The target is a bacterial DUF2442 domain-containing protein, possibly one domain of it: MLLEVKSAKYDKKYRIALCFNDGYEAMIDLENILMNESRSVFQPLRSQEYFKTFSVKFNTICWDNEADFAPEFLYDLAKNSSLRR

The starting binder is a nanobody: QVQLVESGGGLVQAGGSLRLSCAASGIDFSRSWLAWYRQDPGKQRALVARIFTSGFADYDDSVKGRFTISRDNAKNTVHLQMNSLKPEDTAVYYCNAFSVQSQEDYWGQGTQVTVSS

Modelled complex:
């Protein structure tokens, strides 16, 4: 089954609540990803005001500047984040 | 058509408890993420607690161990049990429902909680 982000809701800072098409619900935190990312398309996402403007398009979270994340990447991040709490 | 109605707010002494309730019509809470937010004068609303459809709950650090969010899908309600209240907990508390399928966000009118020292 291809993973898809079904729904997303901004929390605060770089945290987003996600629901995947398999019903999995999780909170992700993209702060470390964004602060270690050098590609120019992701640099505006360091602004929390811009970060929170994402929408669910093309089965994932996307920004108007065409930045996005693969659903599989977000899924793995969510599963691994439970170990960091 | 969607209506969320909060109740249970009021004045309480520090160390006391309150139970906030939110009843809904026009939306199915069993398919919604439910939350309580607070708003201090002159500030934006801040998340206090969220409960997912699975029943997993997430809390702001300042309320962990003192507040408990719970849902009753059969009655279409969500609750916030507030224990060991502090004056800092004084705020207007808002019920929030986010429909996971439609990504629609709904808010109650808010209920005042005032904690006296």
């Amino acid at each position: 089954m291809l993973l898809e982000v079904k729904s997303a809701k901004y929390d605060k800072k770089y945290r987003i609540a996600l629901c995947f098409n398999d019903g999995y619900e999780a909170m992700i935190d993209l702060e470390n990803i964004l602060m270690n990312e050098s590609r120019s398309v992701f640099q505006p996402l360091r602004s929390q005001e811009y970060f929170k403007t994402f929408s669910v398009k093309f089965n994932t979270i996307c920004w108007d500047n065409e930045a996005d994340f693969a659903p599989e990447f977000l899924y793995d991040l969510a599963k691994n984040s439970s170990l960091r709490r | 058509q969607v209506q969320l109605v909060e109740s249970g707010g009021g004045l309480v002494q520090a160390g006391g408890s309150l139970r906030l309730s939110c009843a809904a019509s026009g939306i199915d809470f069993s398919r919604s993420w439910l939350a309580w937010y607070r708003q201090d004068p002159g500030k934006q609303r801040a998340l206090v607690a969220r409960i997912f459809t699975s029943g997993f709950a997430d809390y702001d650090d300042s309320v962990k161990g003192r507040f408990t969010i719970s849902r009753d899908n059969a009655k279409n309600t969500v609750h916030l049990q507030m224990n060991s209240l502090k004056p800092e907990d004084t705020a207007v508390y808002y019920c929030n429902a986010f429909s996971v399928q439609s990504q629609e966000d709904y808010w109650g009118q808010g209920t005042q909680v005032t904690v006296s020292s």

Numbering is sequential along each chain and follows no antibody scheme. The site lies mostly on target strands, where A17, L18, C19 and M27 offer nonpolar surface among the charged K9, D11, R15 and E25. Binder W33 lies across this surface, CDR2 reaches target E25 and R15, and CDR3 covers target S7 and K9.

All structures and effects here come from a computer model's assessment of the interface, not from measurement. Each trial modifies the current lead, initially the starting nanobody, and only a predicted improvement is carried forward.

## Trial 1: V100→Y

Against the current lead, V100→Y likely loses heavily on binding. In CDR3, valine rests on target C19 and makes a backbone hydrogen bond to target S7. Tyrosine keeps C19 and bonds to target E25, but the S7 bond disappears, as does one from binder Q103 to the target A8 backbone. The large ring may displace the loop.

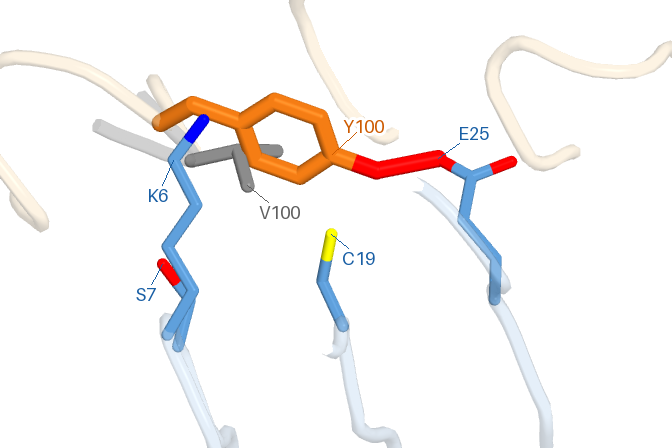
V100→Y near target K6, S7, C19 and E25, with the old side chain gray, the new one orange and target residues blue. In every panel, a dashed line is a polar contact in that particular model; only those that persist from model to model count as bonds in the text.

## Trial 2: F98→G

F98→G is predicted to be very unfavorable for binding. This CDR3 ring lies against target K9, whose long hydrocarbon stem can suit a flat nonpolar partner. Glycine removes that surface, and the model cannot place the binder reliably.

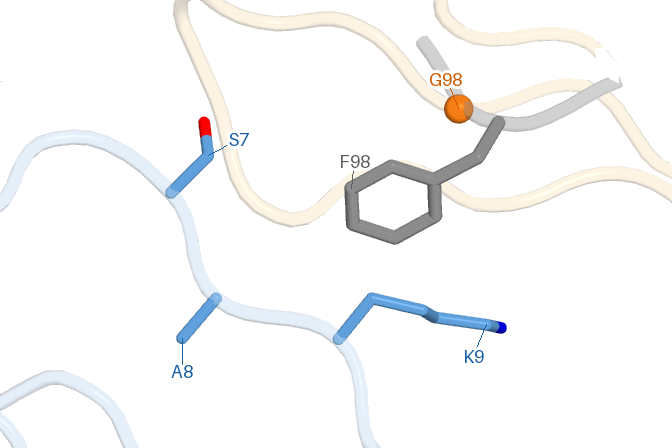
F98→G near target S7, A8 and K9.

## Trial 3: F52→K/F98→Y

With F52→K/F98→Y, predicted binding suffers greatly. In CDR2, F52 covers target A17 and E25, while F98 meets target K9. The variant adds a charge and a hydroxyl at these positions, but its placement is uncertain, and neither substitution can be blamed alone.

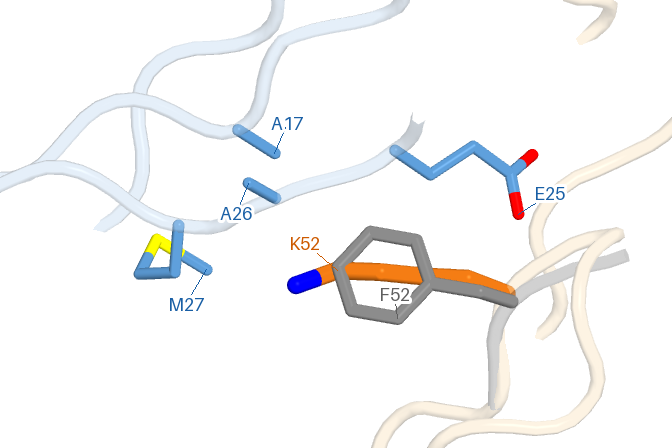
F52→K overlaid on the earlier pose, near target A17, E25, A26 and M27.

## Trial 4: W33→F

W33→F likely loses to the current lead by a wide margin. The CDR1 tryptophan spans target K9, A17, L18, C19 and E25 and hydrogen-bonds to E25. Phenylalanine is smaller and has no ring NH to donate, which may explain why no dependable complex emerges.

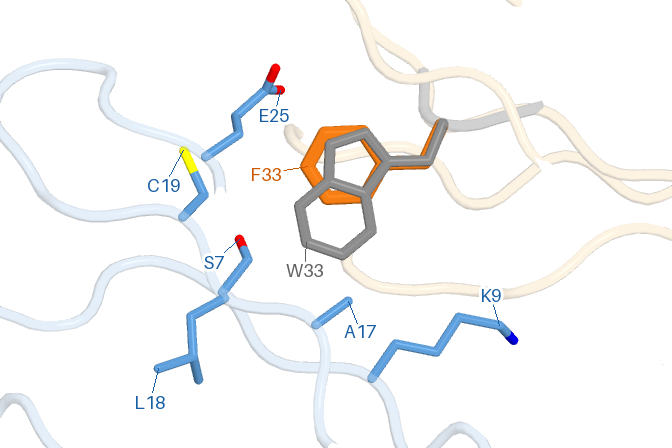
W33→F overlaid on the earlier pose, near target K9, A17, L18, C19 and E25.

## Trial 5: F98→I

F98→I is strongly unfavorable for modelled binding. A branched side chain replaces the ring against target K9, and the binder's position becomes uncertain. Hydrophobicity alone seems insufficient here.

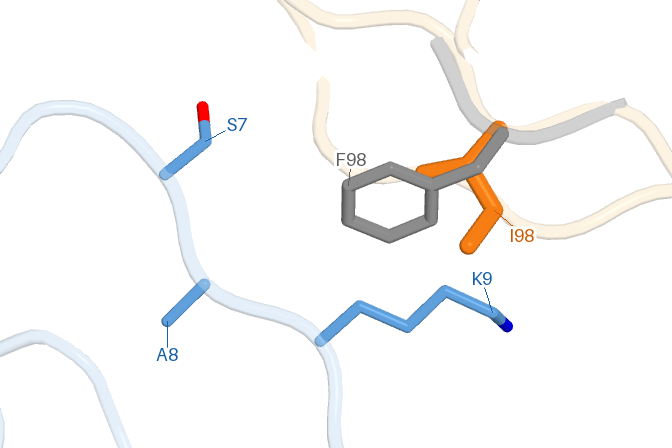
F98→I overlaid on the earlier pose, near target S7, A8 and K9.

## Trial 6: F98→R

With F98→R, expected binding suffers severely. Arginine would bring a positive charge to where the ring meets target K9. Repulsion is plausible, though there is no trustworthy structure to show it.

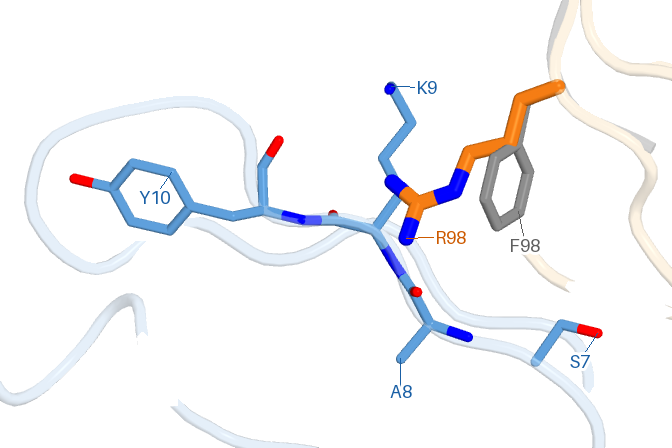
F98→R overlaid on the earlier pose, near target S7, A8, K9 and Y10.

## Trial 7: N96→L

Against the current lead, N96→L likely loses badly on binding. This CDR3 asparagine only grazes target K9, yet nonpolar leucine leaves the binder without a settled placement. So faint a contact does not explain the loss.

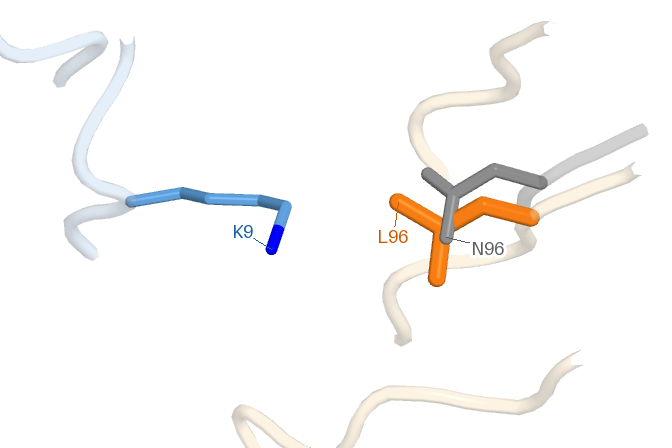
N96→L near target K9.

## Trial 8: F98→L

F98→L is computed to be highly unfavorable for binding. Leucine still meets target K9, and binder Q44 and L47 gain contacts with target K52 and D11, respectively, while binder Q103 loses its bond to target A8. Keeping the K9 contact is apparently not enough, which suggests that the ring's shape matters.

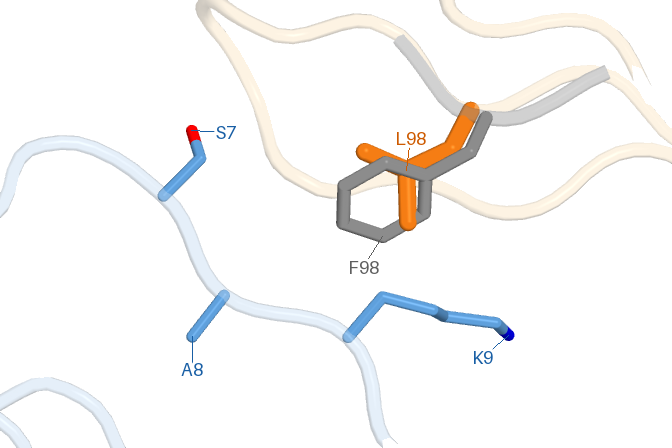
F98→L near target S7, A8 and K9.

## Trial 9: W33→I

With W33→I, predicted binding suffers sharply. Isoleucine can supply neither tryptophan's broad face nor its hydrogen bond to target E25, and the model finds no convincing arrangement. As with phenylalanine, either deficit could be responsible.

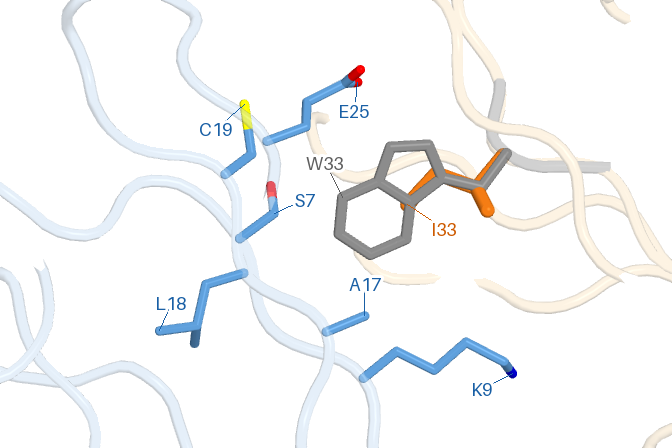
W33→I overlaid on the earlier pose, near target K9, A17, L18, C19 and E25.

## Trial 10: V100→S

V100→S likely loses on binding to the current lead. Serine only brushes target S7, giving up valine's backbone bond there and its packing against target C19. A small polar side chain probably fills this spot poorly.

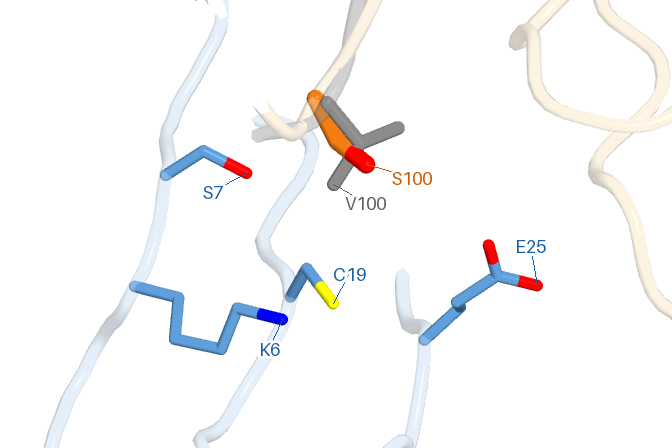
V100→S near target K6, S7, C19 and E25.

## Trial 11: F52→L/V100→L

F52→L/V100→L is favorable for predicted binding and becomes the current lead. Binder position 52 leaves target A17, keeps E25 and gains A26 and M27, a plausible match for an aliphatic side chain. L100 trades valine's contacts for light touches on target S7, C19 and E25.

Binder W33 extends onto target S7 and A8, and binder Q44 bonds to target K52. Binder Q103 loses its S7 packing and its A8 bond, so that bond appears dispensable. The gain cannot be assigned to either substitution alone.

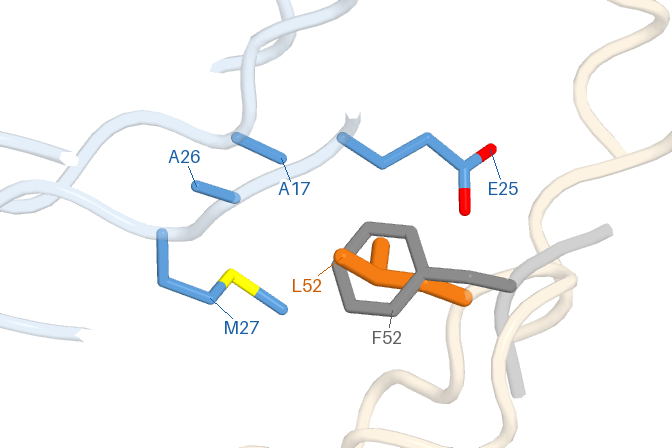
F52→L near target A17, E25, A26 and M27.

## Trial 12: S54→N

Against the current lead, S54→N likely wins on binding, and it is kept. In CDR2, serine bonds to target E25 through its own backbone, whereas asparagine bonds to the backbone of E25. The longer amide may reach the target's main chain better. Binder F56 meanwhile loosens from target M27.

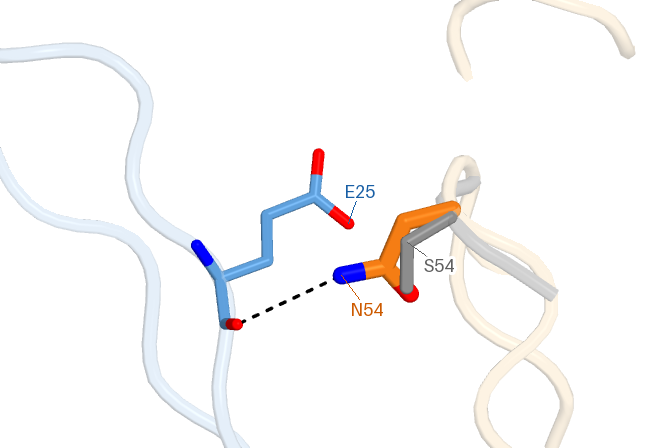
S54→N near target E25.

## Trial 13: F98→I/L100→I

F98→I/L100→I is predicted to be very unfavorable for binding. I100 restores the backbone bond to target S7 and the packing on C19, while I98 keeps target K9 but loses the ring's contact with S7. Binder Q103 shifts its hydrogen bond from target S7 to the K6 backbone. Trial 5 makes F98→I the likelier cause, but L100→I is not tested alone.

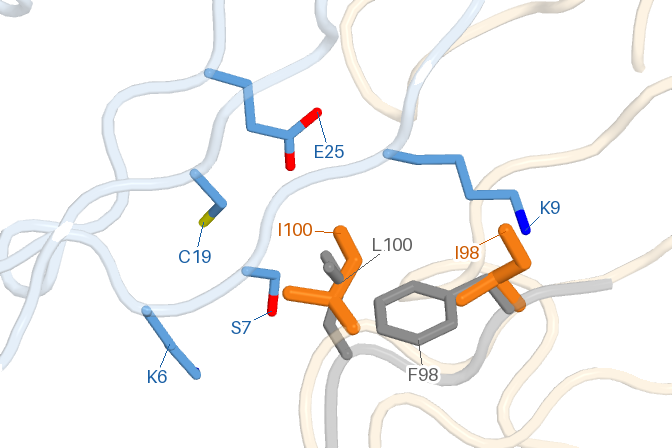
F98→I/L100→I near target K6, S7, K9, C19 and E25.

## Trial 14: R50→K

With R50→K, modelled binding suffers greatly. In the current lead, this CDR2 arginine lies against target K9 and M27 and forms a salt bridge with target D11. Lysine retains the bridge and M27 but leaves K9. Binder W33 and F98 both lose target S7, and binder Q103 trades its S7 hydrogen bond for packing. Charge alone seems unable to replace arginine's reach and flat tip.

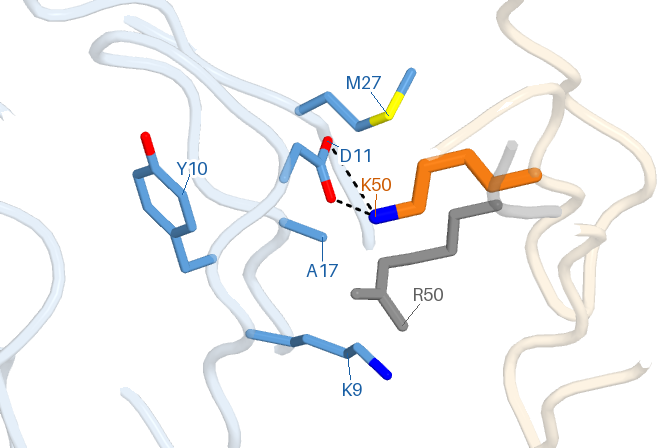
R50→K near target K9, Y10, D11, A17 and M27.

## Trial 15: F56→I

F56→I likely wins on binding and becomes the current lead. The CDR2 phenylalanine only skims target M27, and isoleucine makes similarly light contact with target E25, M27 and R85. These contacts do not clearly explain the gain.

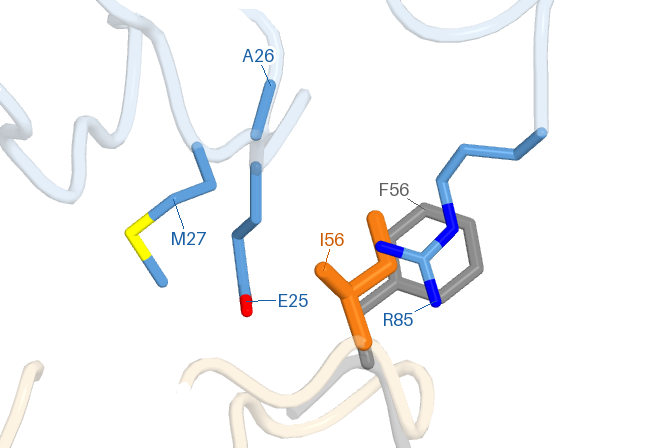
F56→I near target E25, A26, M27 and R85.

## Trial 16: F98→G

In this new background, F98→G is again strongly unfavorable for predicted binding. The ring's packing against target S7 and K9 vanishes, glycine makes no lasting contact, and binder D58 stops packing against target D11. The accumulated substitutions apparently do not relieve the need for the ring.

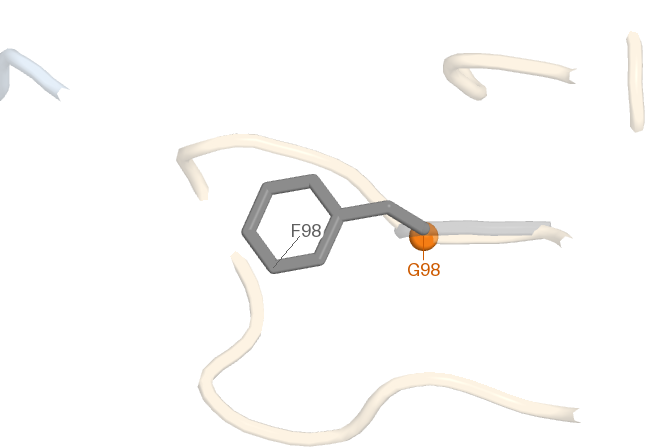
F98→G with the old binder overlaid on the new pose and no target residue close enough to draw.

## Trial 17: A57→Y

With A57→Y, expected binding is essentially unaffected, so alanine stays. This CDR2 position has no persistent target contact, and tyrosine merely grazes target M27. The extra bulk probably sits at the margin of the interface.

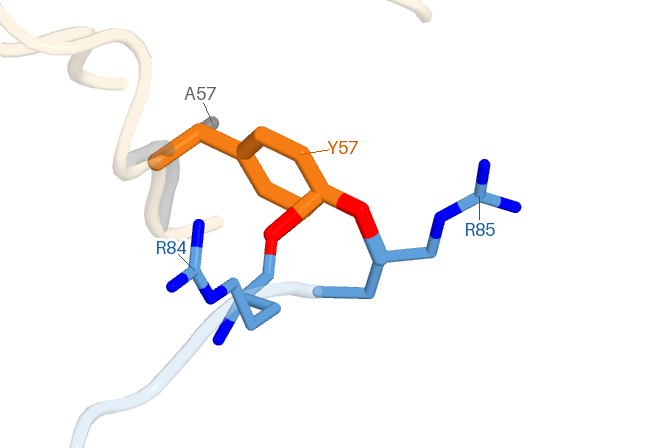
A57→Y near target R84 and R85.

## Trial 18: R50→Q

Against the current lead, R50→Q likely loses on binding. A neutral hydrogen bond replaces the salt bridge to target D11, and packing against target K9 and D11 goes. Binder N96 gains a bond to K9, but binder Y59 loses its backbone bond to target R15 and binder F98 leaves target S7. Together with the lysine result, this points to arginine's particular geometry.

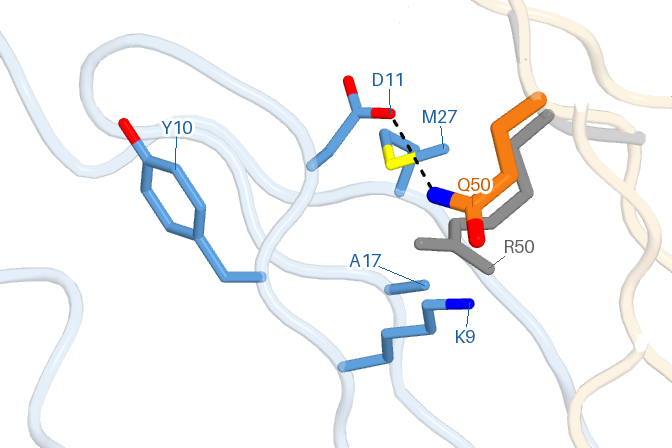
R50→Q near target K9, Y10, D11, A17 and M27.

## Trial 19: D105→N

D105→N is unfavorable for computed binding. The CDR3 aspartate forms a salt bridge with target K9, which asparagine reduces to a hydrogen bond. Because the two side chains are similar in size, the lost charge is the probable cause.

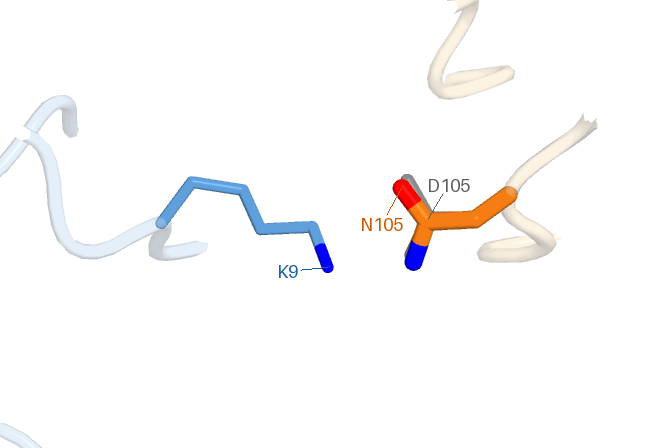
D105→N near target K9.

## The final design and what the target wants

The best design is that of trial 15, carrying F52→L/S54→N/F56→I/V100→L. It is predicted to bind far better than the start, with a confidently modelled interface.

Its sequence is: QVQLVESGGGLVQAGGSLRLSCAASGIDFSRSWLAWYRQDPGKQRALVARILTNGIADYDDSVKGRFTISRDNAKNTVHLQMNSLKPEDTAVYYCNAFSLQSQEDYWGQGTQVTVSS

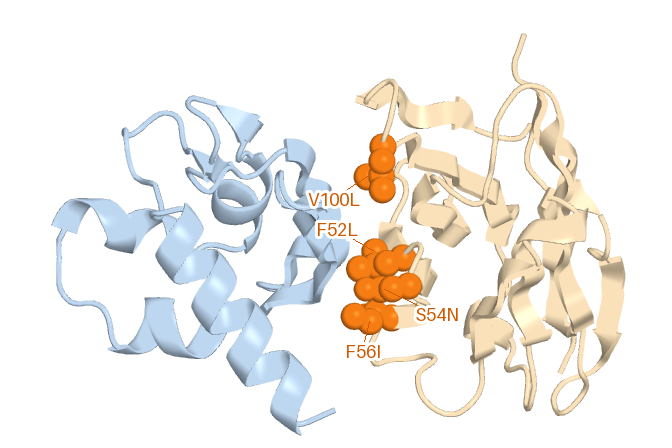
The final complex, with the target pale blue, the binder pale orange and side chains that differ from the start as orange spheres.

The predictions favor a binder with tryptophan at 33 to span the target's strands and bond to its E25, and phenylalanine at 98 against target S7 and K9. They also favor arginine at 50 opposite target D11 and aspartate at 105 opposite target K9. Around this core, they prefer leucines at 52 and 100, taken as a pair, asparagine at 54 to reach the target E25 backbone, and isoleucine at 56.

The same predictions argue against shrinking binder W33, replacing the F98 ring, putting leucine at 96, or placing tyrosine or serine at 100. Even conservative changes to the charged positions are disfavored, since lysine at 50 keeps the charge without the shape, and asparagine at 105 keeps the shape without the charge.